# Substitutions in a helical minibinder against an MGH1-like glycoside hydrolase domain

A loop tryptophan is the landmark of this site on an MGH1-like glycoside hydrolase domain-containing protein from Bacillota. Around it lie leucine-rich helices and loops bearing aromatic and charged side chains. All structures and outcomes here are computed predictions, with no binding measured in an assay.

Target sequence: MLGDPKLTTYIPEDIKNNLVSTLSSKRYLTEWGVATEAIDSPLYEDDAYWRGAIWGPTTLLLVGALEECEEIKLAEEIADKYCRLTSENGFAENFNAHTGEPLRDRSFAWTASSFLYLAAKLS

Starting binder: HHPSDGMSPAERRETLREAYEVLDEIDALLAKMERHLDASEALLDRLIAENPDMDPQEIQERQAMILALALAIDYQRRQRARFARAIRRFAS

Predicted complex (target, then binder):
């Protein structure tokens, strides 16, 4: 069942390789981060929530999940791109995959990041 | 020893209120992500049905992105559990 922490820990190597290949391809990994639709796809839309735009909370969570799956190199590349993106444009909910421009709620990132970090310290 | 040591009662209540609001926001985000996962799976099913000659490479790439979303959801669920436990310890 997806969402079971044990399943994410025991992903078969072939499936992990496909994930890594896709997430590191230029069709999905732009200068600014992970697009939610291939940027050359006819289904791509600049400002649709899951049709191309880089979604900040998902990116941060994906980095964490990739680190737990021991895909450290890819996780670091995605995190590095996202850190540059947020340093320029703030921690918005969504970003344009072609330009990095922030979309939607500009203050969303502080709340999520601050409380997730504090939860880790409190546990 | 207690995480709220050094806080006034008013500061403690405000911290708890803010923590519960974040927990609610996490739940709303998870619900949105789960609906998107379901929609992404349904979209791939429709694309395959409508395009019997669909490139197997594109199917594999879409399956990989579905998995990426599932992994992010799983990670967020685990972080939510940690946060909920920390809230309980802080409140006790």

The binder has 92 residues and two main helices. The first passes the target's Trp50, Trp55 and Phe108, while the second runs from its Thr22 across Leu61 to Phe115. Substitutions always refer to the binder, and each design is compared with the parent sequence, the best one so far.

## Design 1: p.Arg82Lys

Arg82, on the second helix, has no persistent contact with the target. The design ranks better and becomes the parent sequence. Lys82 makes no lasting contact either. Elsewhere, binder Leu71 and Arg78 reach target Leu7 and Lys6, and binder Leu29 leaves target Pro57, but these changes offer no clear explanation.

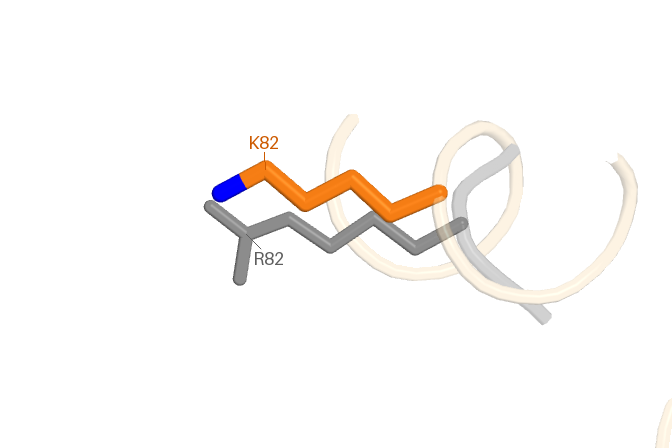
Close-up of p.Arg82Lys, with the old side chain gray, the new one orange and no target residue near enough to appear in blue. Dashes in these pictures mark polar contacts in a single prediction; the description keeps to bonds found in a majority of the models.

## Design 2: p.His36Phe/p.Tyr75Trp

His36, on the first helix, touches target Thr36 and Trp50, while Tyr75, on the second, lies across target Leu61, Gly64, Ala65 and Glu68. The pair comes out far behind in the prediction, with no reliable placement of the binder. An indole may be too large against that helix face, though the loss of histidine's polarity could also matter.

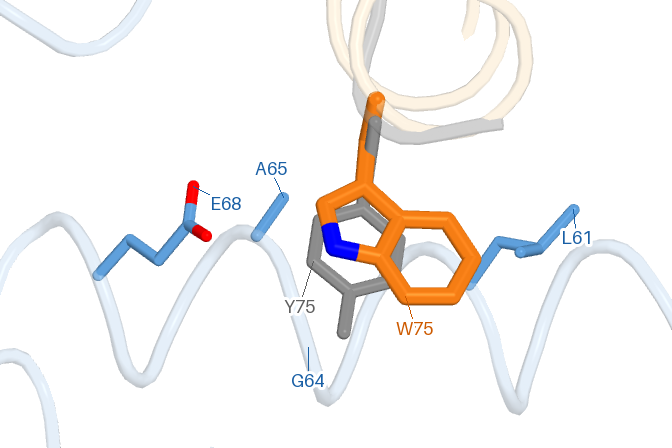
p.Tyr75Trp overlaid on the parent's pose, with target Leu61, Gly64, Ala65 and Glu68.

## Design 3: p.Leu29Trp/p.Gln76Leu

Leu29, on the first helix, rests against target Trp55 and Phe108, and Gln76, on the second, against target Leu61. The modelled interaction gets stronger, and both substitutions enter the parent sequence.

Trp29 hydrogen-bonds to target Thr58 and contacts Glu93 and Phe108. Leu76 stays on target Leu61, and binder Leu69 now meets target Trp55. An indole offers a broad nonpolar face plus a hydrogen-bond donor, and leucine suits a leucine neighbor, so either substitution could contribute.

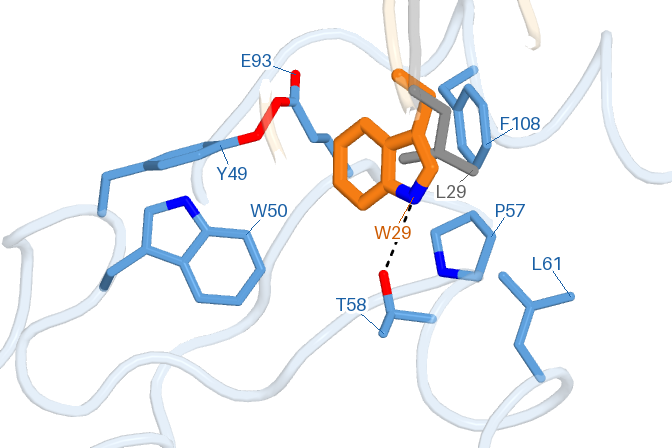
p.Leu29Trp among target residues including Thr58, Leu61, Glu93 and Phe108.

## Design 4: p.Ala64Gly/p.Met65Gln

Early in the second helix, Ala64 touches target Asn18 and Thr22, and Met65 lies among target Thr22, Leu23, Tyr28 and Trp55. This design ranks far worse, and its position on the target is uncertain. Glycine tends to loosen a helix, and glutamine brings an amide into largely nonpolar surroundings, so both are plausible causes.

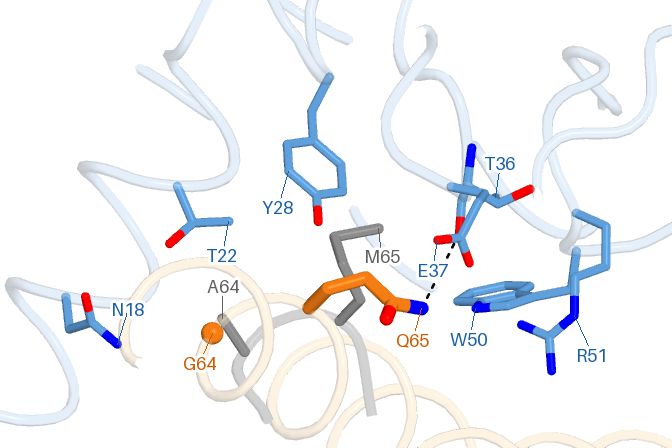
p.Ala64Gly/p.Met65Gln near target Asn18, Thr22 and Tyr28.

## Design 5: p.Leu43Phe/p.Ala64Ile/p.Leu67Phe

Binder Leu43, on the first helix, only grazes the target's own Leu43 and Arg51. Ala64 meets target Asn18 and Thr22, and Leu67 meets target Leu19. The prediction puts this design far behind and finds no dependable binding mode. Every side chain grows, which suggests crowding without showing where.

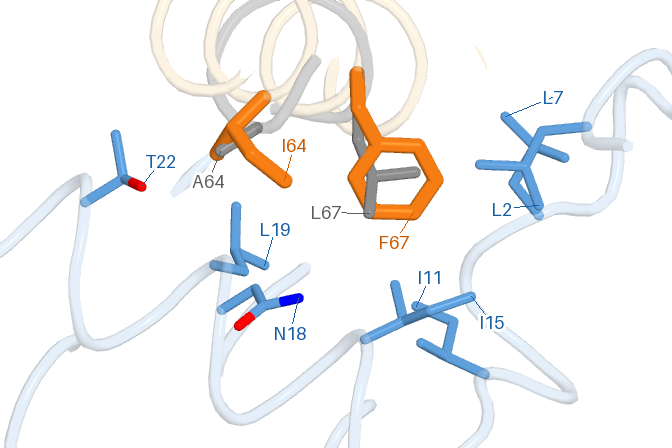
p.Ala64Ile/p.Leu67Phe beside target Ile15, Asn18, Leu19 and Thr22.

## Design 6: p.Trp29Leu/p.Leu43Glu

Trp29 holds its hydrogen bond to target Thr58 and its contacts with Glu93 and Phe108, while binder Leu43 brushes target Leu43 and Arg51. The modelled interaction gets much weaker. Leu29 keeps only target Phe108, and Glu43 forms a salt bridge with target Arg51. Losing the indole is a likely cost, although the glutamate may carry a penalty too.

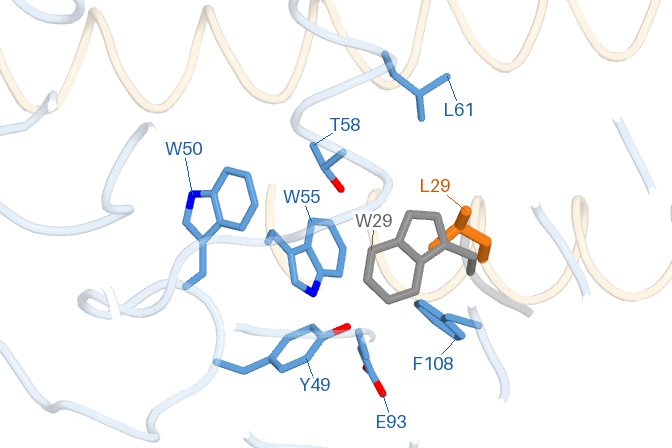
p.Trp29Leu with target Trp55, Thr58, Glu93 and Phe108.

## Design 7: p.Ala72Glu

Ala72 sits midway along the second helix, against target Leu61. With glutamate there, the design ranks far worse. Glu72 hydrogen-bonds to the side chain and backbone of target Thr58, but the binder shifts and its Lys32 loses a salt bridge to target Glu93. The new bonds probably cannot repay the cost of forcing a long, charged group into an alanine's space.

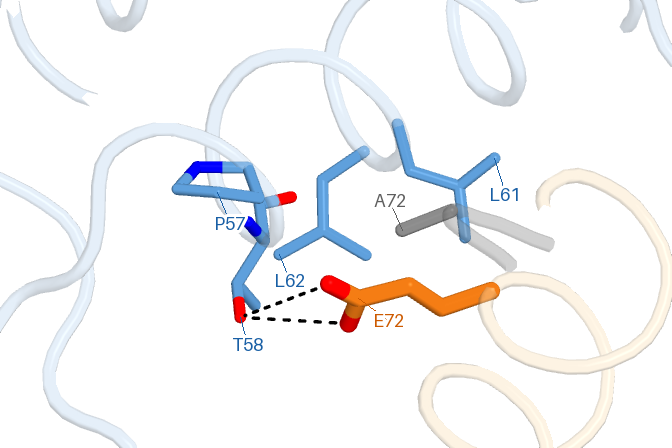
p.Ala72Glu beside target Pro57, Thr58, Leu61 and Leu62.

## Design 8: p.Arg62Phe/p.Gln79His

On the second helix, Arg62 forms a salt bridge with target Glu37, close to the like-charged target Arg51, and Gln79 touches target Phe115. This pair falls far behind in the prediction. Phe62 merely skims target Leu43, His79 finds no steady partner, and binder Ile26 and Trp29 lose target Phe115 and Phe108, respectively. Both the missing salt bridge and the disturbed aromatic contacts may count.

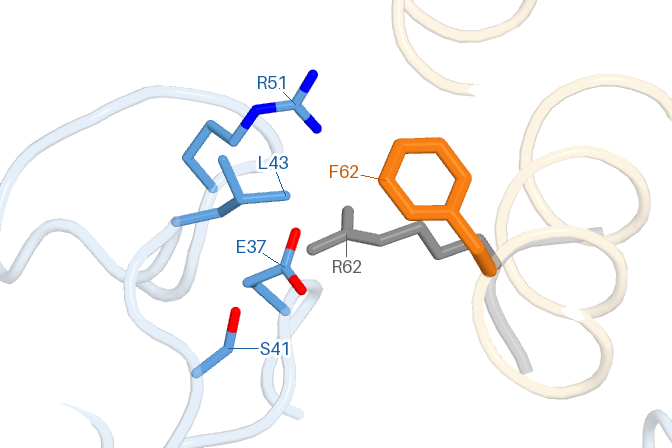
p.Arg62Phe with target Glu37, Ser41, Leu43 and Arg51.

## Design 9: p.Glu61Arg/p.Leu71Glu

Glu61, on the second helix, pairs with target Arg27 and leans on Thr22 and Tyr28. Leu71 nestles among target Leu7, Thr8 and Ile11. The design ranks far worse, with no trustworthy pose. Arginine would face another positive charge and glutamate would enter a hydrophobic patch, and either could be enough.

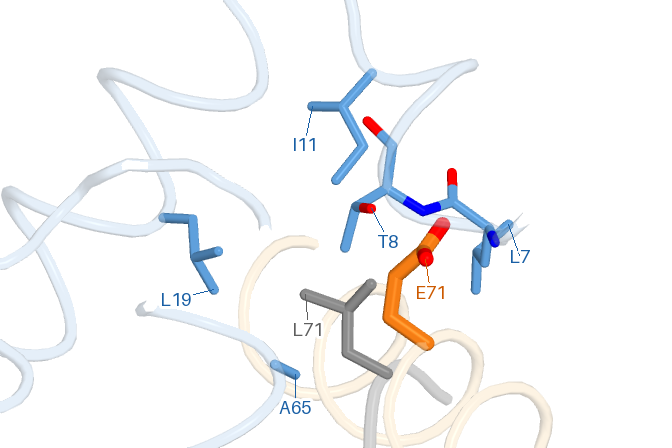
p.Leu71Glu overlaid on the parent's pose, with target Leu7, Thr8 and Ile11.

## Design 10: p.Leu43Ile/p.Ala72Asp

Binder Leu43 makes glancing contact with target Leu43 and Arg51, and Ala72 faces target Leu61. The result lands far behind in the prediction, and the binder cannot be placed with confidence. Given the effect of glutamate alone at position 72, aspartate is the likelier culprit, though isoleucine is not cleared.

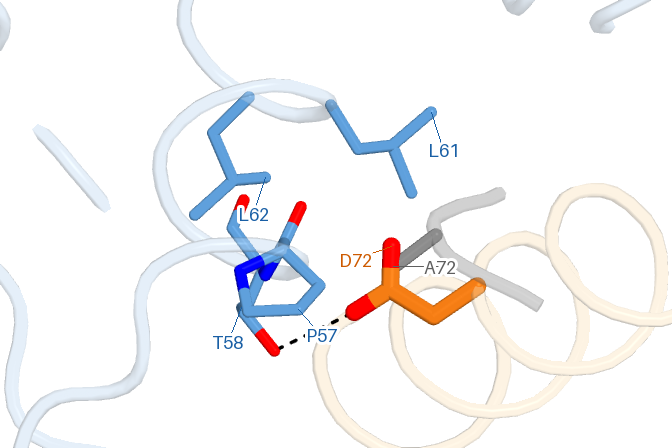
p.Ala72Asp near target Pro57, Thr58, Leu61 and Leu62.

## Design 11: p.Leu67Met/p.Phe83Glu

Leu67 touches target Leu19, and Phe83, late in the second helix, covers target Phe115, Leu118, Ala119 and Leu122. The design ranks about level with the parent sequence, which stays. Met67 turns to target Ile11 and Ile15, while Glu83 retains only Phe115. Either the phenyl ring matters less than its contacts suggest, or methionine offsets its loss.

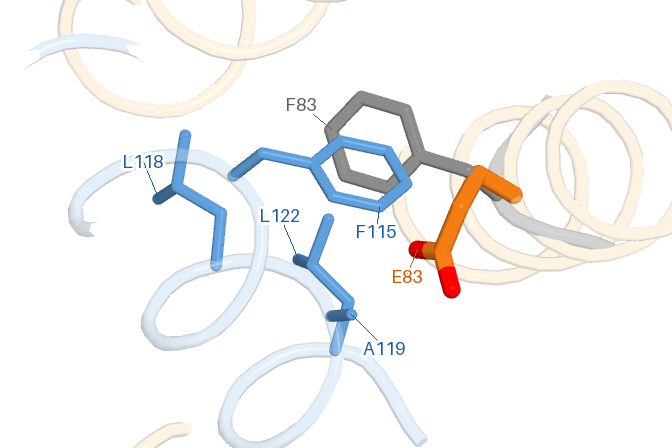
p.Phe83Glu with target Phe115, Leu118, Ala119 and Leu122.

## Design 12: p.His36Arg/p.Phe83Leu

In this parent sequence His36 lies against target Tyr49 and Trp50, and Phe83 spans the patch from target Phe115 to Leu122. The modelled interaction is essentially unchanged, and neither substitution is kept. Arg36 lies along target Trp50 and Trp55, where a cation's attraction to aromatic rings may balance repulsion from target Arg51. Leu83 contacts only target Phe115, again suggesting that the ring is dispensable.

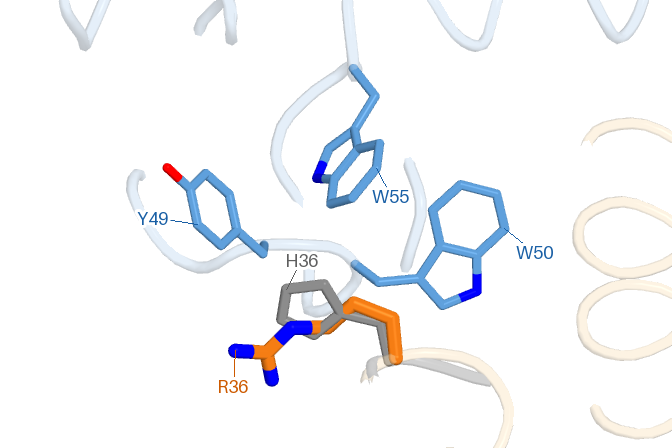
p.His36Arg beside target Tyr49, Trp50 and Trp55.

## Design 13: p.Met33His/p.Leu71Ala/p.Arg78Lys

Met33, on the first helix, touches target Thr58 and Leu61, and Leu71 fills the patch at target Leu7, Thr8 and Ile11. Arg78 forms a salt bridge with target Glu68 and rests on the like-charged Lys6. This combination ranks far worse and yields no convincing complex. Lysine preserves the charge, so I suspect lost hydrophobic packing at position 33, 71 or both.

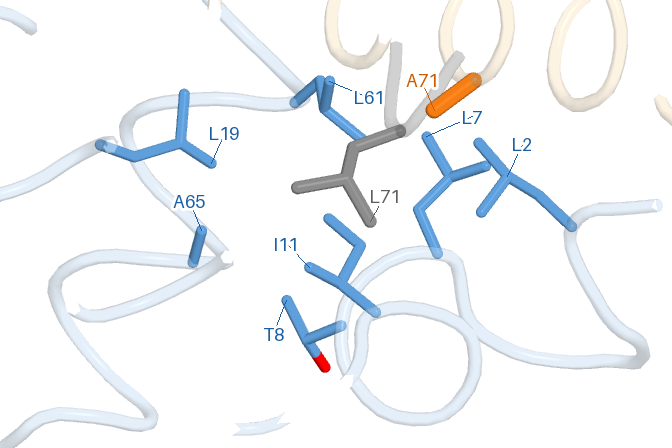
p.Leu71Ala with target residues including Leu7, Thr8 and Ile11.

## Design 14: p.Met65Gln/p.Ala68Lys/p.Phe90Leu

Met65 is surrounded by target Thr22, Leu23, Tyr28 and Trp55. Ala68 also touches Trp55, and Phe90, near the binder's C-terminus, meets target Leu122. The design comes out far behind in the prediction, its pose unresolved. Gln65 recurs from design 4, but a lysine squeezed against the target's tryptophan is just as plausible a cause.

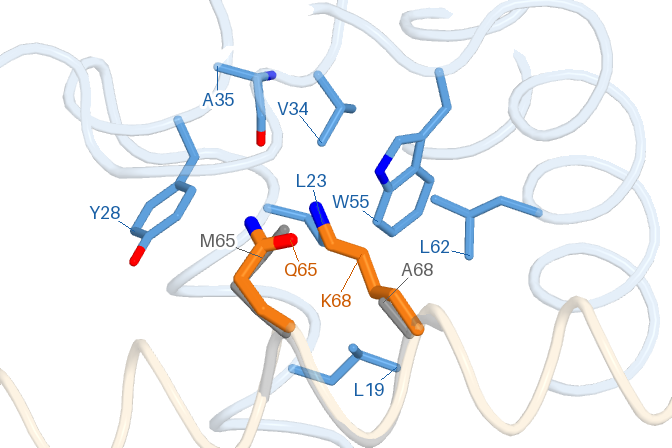
p.Met65Gln/p.Ala68Lys overlaid on the parent's pose, with target Leu23, Tyr28, Trp55 and Leu62.

## Design 15: p.Glu61Leu

Glu61 combines its salt bridge to target Arg27 with contacts to Thr22 and Tyr28. Leucine makes the modelled interaction much weaker. The new side chain touches only target Thr22, and binder Glu58 takes over the pairing with Arg27. That replacement evidently falls short, suggesting that the acid's placement beside Tyr28 matters as well as its charge.

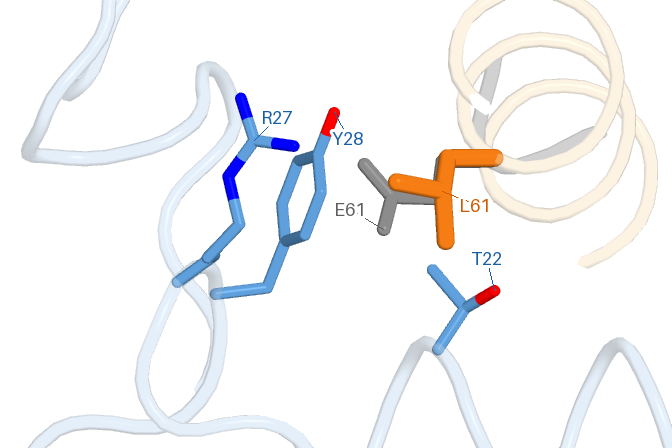
p.Glu61Leu with target Thr22, Arg27 and Tyr28.

## Design 16: p.Ala64Ile

Ala64 sits against target Asn18 and Thr22. The prediction leaves this design about even, and the parent sequence stands. Ile64 adds target Leu19, while binder Gln60 loses its backbone hydrogen bond to target Asn18, perhaps an even trade. Since isoleucine is tolerated alone, the setback in design 5 probably involves one or both phenylalanines.

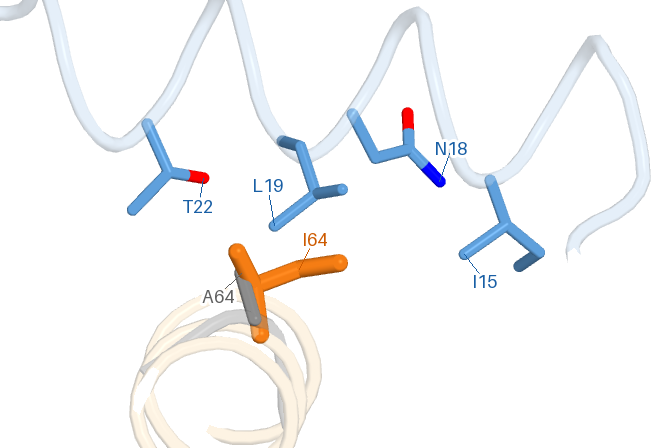
p.Ala64Ile beside target Ile15, Asn18, Leu19 and Thr22.

## Design 17: p.Tyr75Asp

Tyr75 covers target Leu61, Gly64, Ala65 and Glu68. The aspartate design ranks far worse, and no credible pose emerges. It likely uncovers a flat, nonpolar surface while setting a negative charge near target Glu68. Together with design 2, this hints at a preference for a ring of tyrosine's size, though tryptophan is not tested alone.

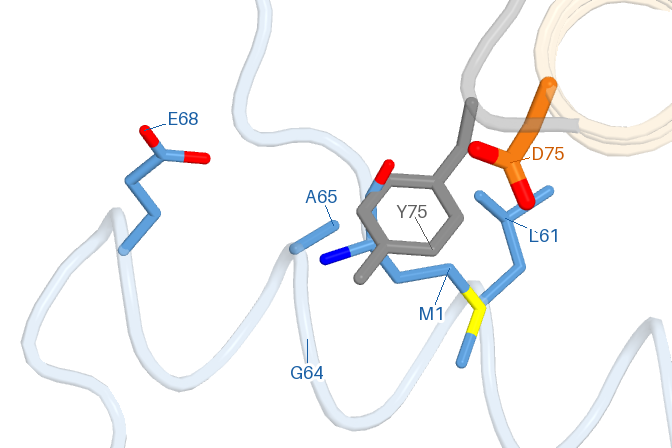
p.Tyr75Asp with target Leu61, Gly64, Ala65 and Glu68.

## Design 18: p.Leu43Asn/p.Glu61Ser/p.Phe83Tyr

Binder Leu43 lightly touches target Leu43 and Arg51, Glu61 engages target Thr22, Arg27 and Tyr28, and Phe83 covers the patch around target Phe115. The modelled interaction weakens greatly. The binder shifts, with Asn43 just reaching target Arg51, Ser61 hydrogen-bonding to target Thr22, and Tyr83 lacking a stable contact. Binder Glu58 again takes up target Arg27, echoing design 15, so losing Glu61 probably explains at least part of the drop.

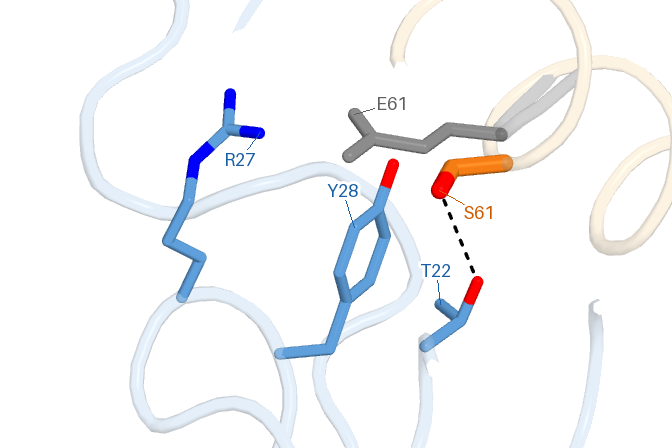
p.Glu61Ser with target Thr22, Arg27 and Tyr28.

## Design 19: p.Asp74Asn/p.Gln79Leu/p.Ala86Leu

Along the second helix, Asp74 touches target Leu7 and hydrogen-bonds to its backbone, Gln79 rests on target Phe115, and Ala86 just reaches target Leu122. The design comes out ahead in the prediction, and all three substitutions are kept.

Asn74 hydrogen-bonds to the backbone of both target Pro5 and Leu7, plausibly because an amide can donate as well as accept. Leu79 gives target Phe115 a nonpolar partner, and Leu86 settles on target Ala119. Binder Trp29 also exchanges target Glu93 for Leu61. The gain cannot be assigned to any one substitution.

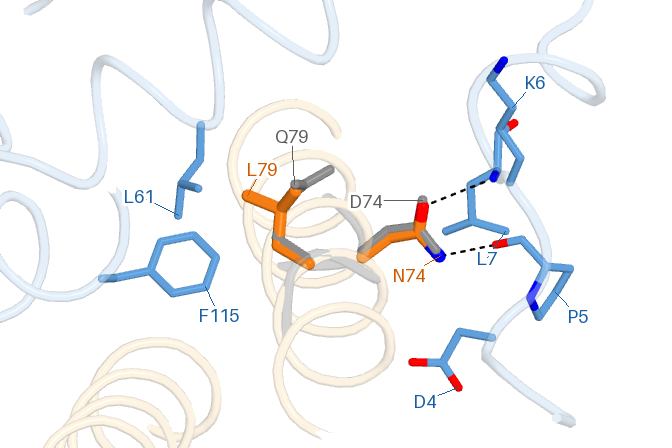
p.Asp74Asn/p.Gln79Leu with target Pro5, Leu7, Leu61 and Phe115.

## What the target asks of a binder

Design 19 is the best overall, ranking far better than the start, with a confidently predicted interface. It carries p.Leu29Trp/p.Asp74Asn/p.Gln76Leu/p.Gln79Leu/p.Arg82Lys/p.Ala86Leu.

Final binder: HHPSDGMSPAERRETLREAYEVLDEIDAWLAKMERHLDASEALLDRLIAENPDMDPQEIQERQAMILALALAINYLRRLRAKFARLIRRFAS

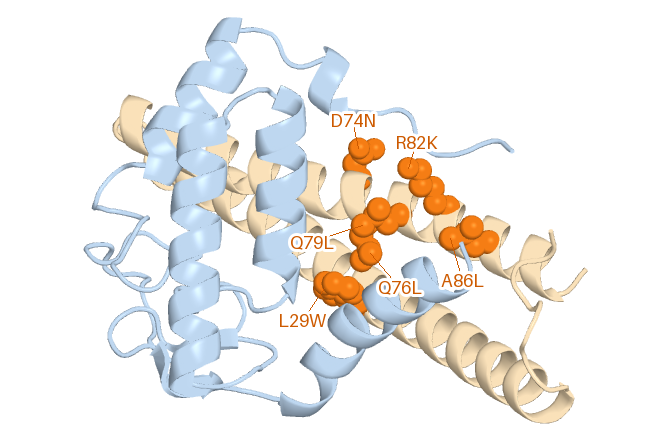
The final complex, with the target pale blue, the binder pale orange and side chains that differ from the start as orange spheres.

The clearest preferences come from single substitutions. The predictions favor binder Glu61 against target Arg27 and Tyr28, a small, uncharged residue at 72 against target Leu61, and tyrosine at 75 over target Gly64 and Ala65.

With less certainty, because the substitutions come in groups, they favor Trp29 between target Thr58 and Phe108, Asn74 along the target's N-terminal backbone, and leucines at 76, 79 and 86. They also lean toward keeping hydrophobic Met33, Met65 and Leu71, a small Ala68, and Arg62 opposite target Glu37. Binder positions 36, 64, 67 and 83 accept some variation.

The changes to avoid in these models are an acid at 72 or 75, removal of the acid at 61, and probably polar groups in the hydrophobic patches at 65 and 71. A new hydrogen bond or salt bridge is no guarantee of stronger predicted binding when it comes at the expense of existing packing.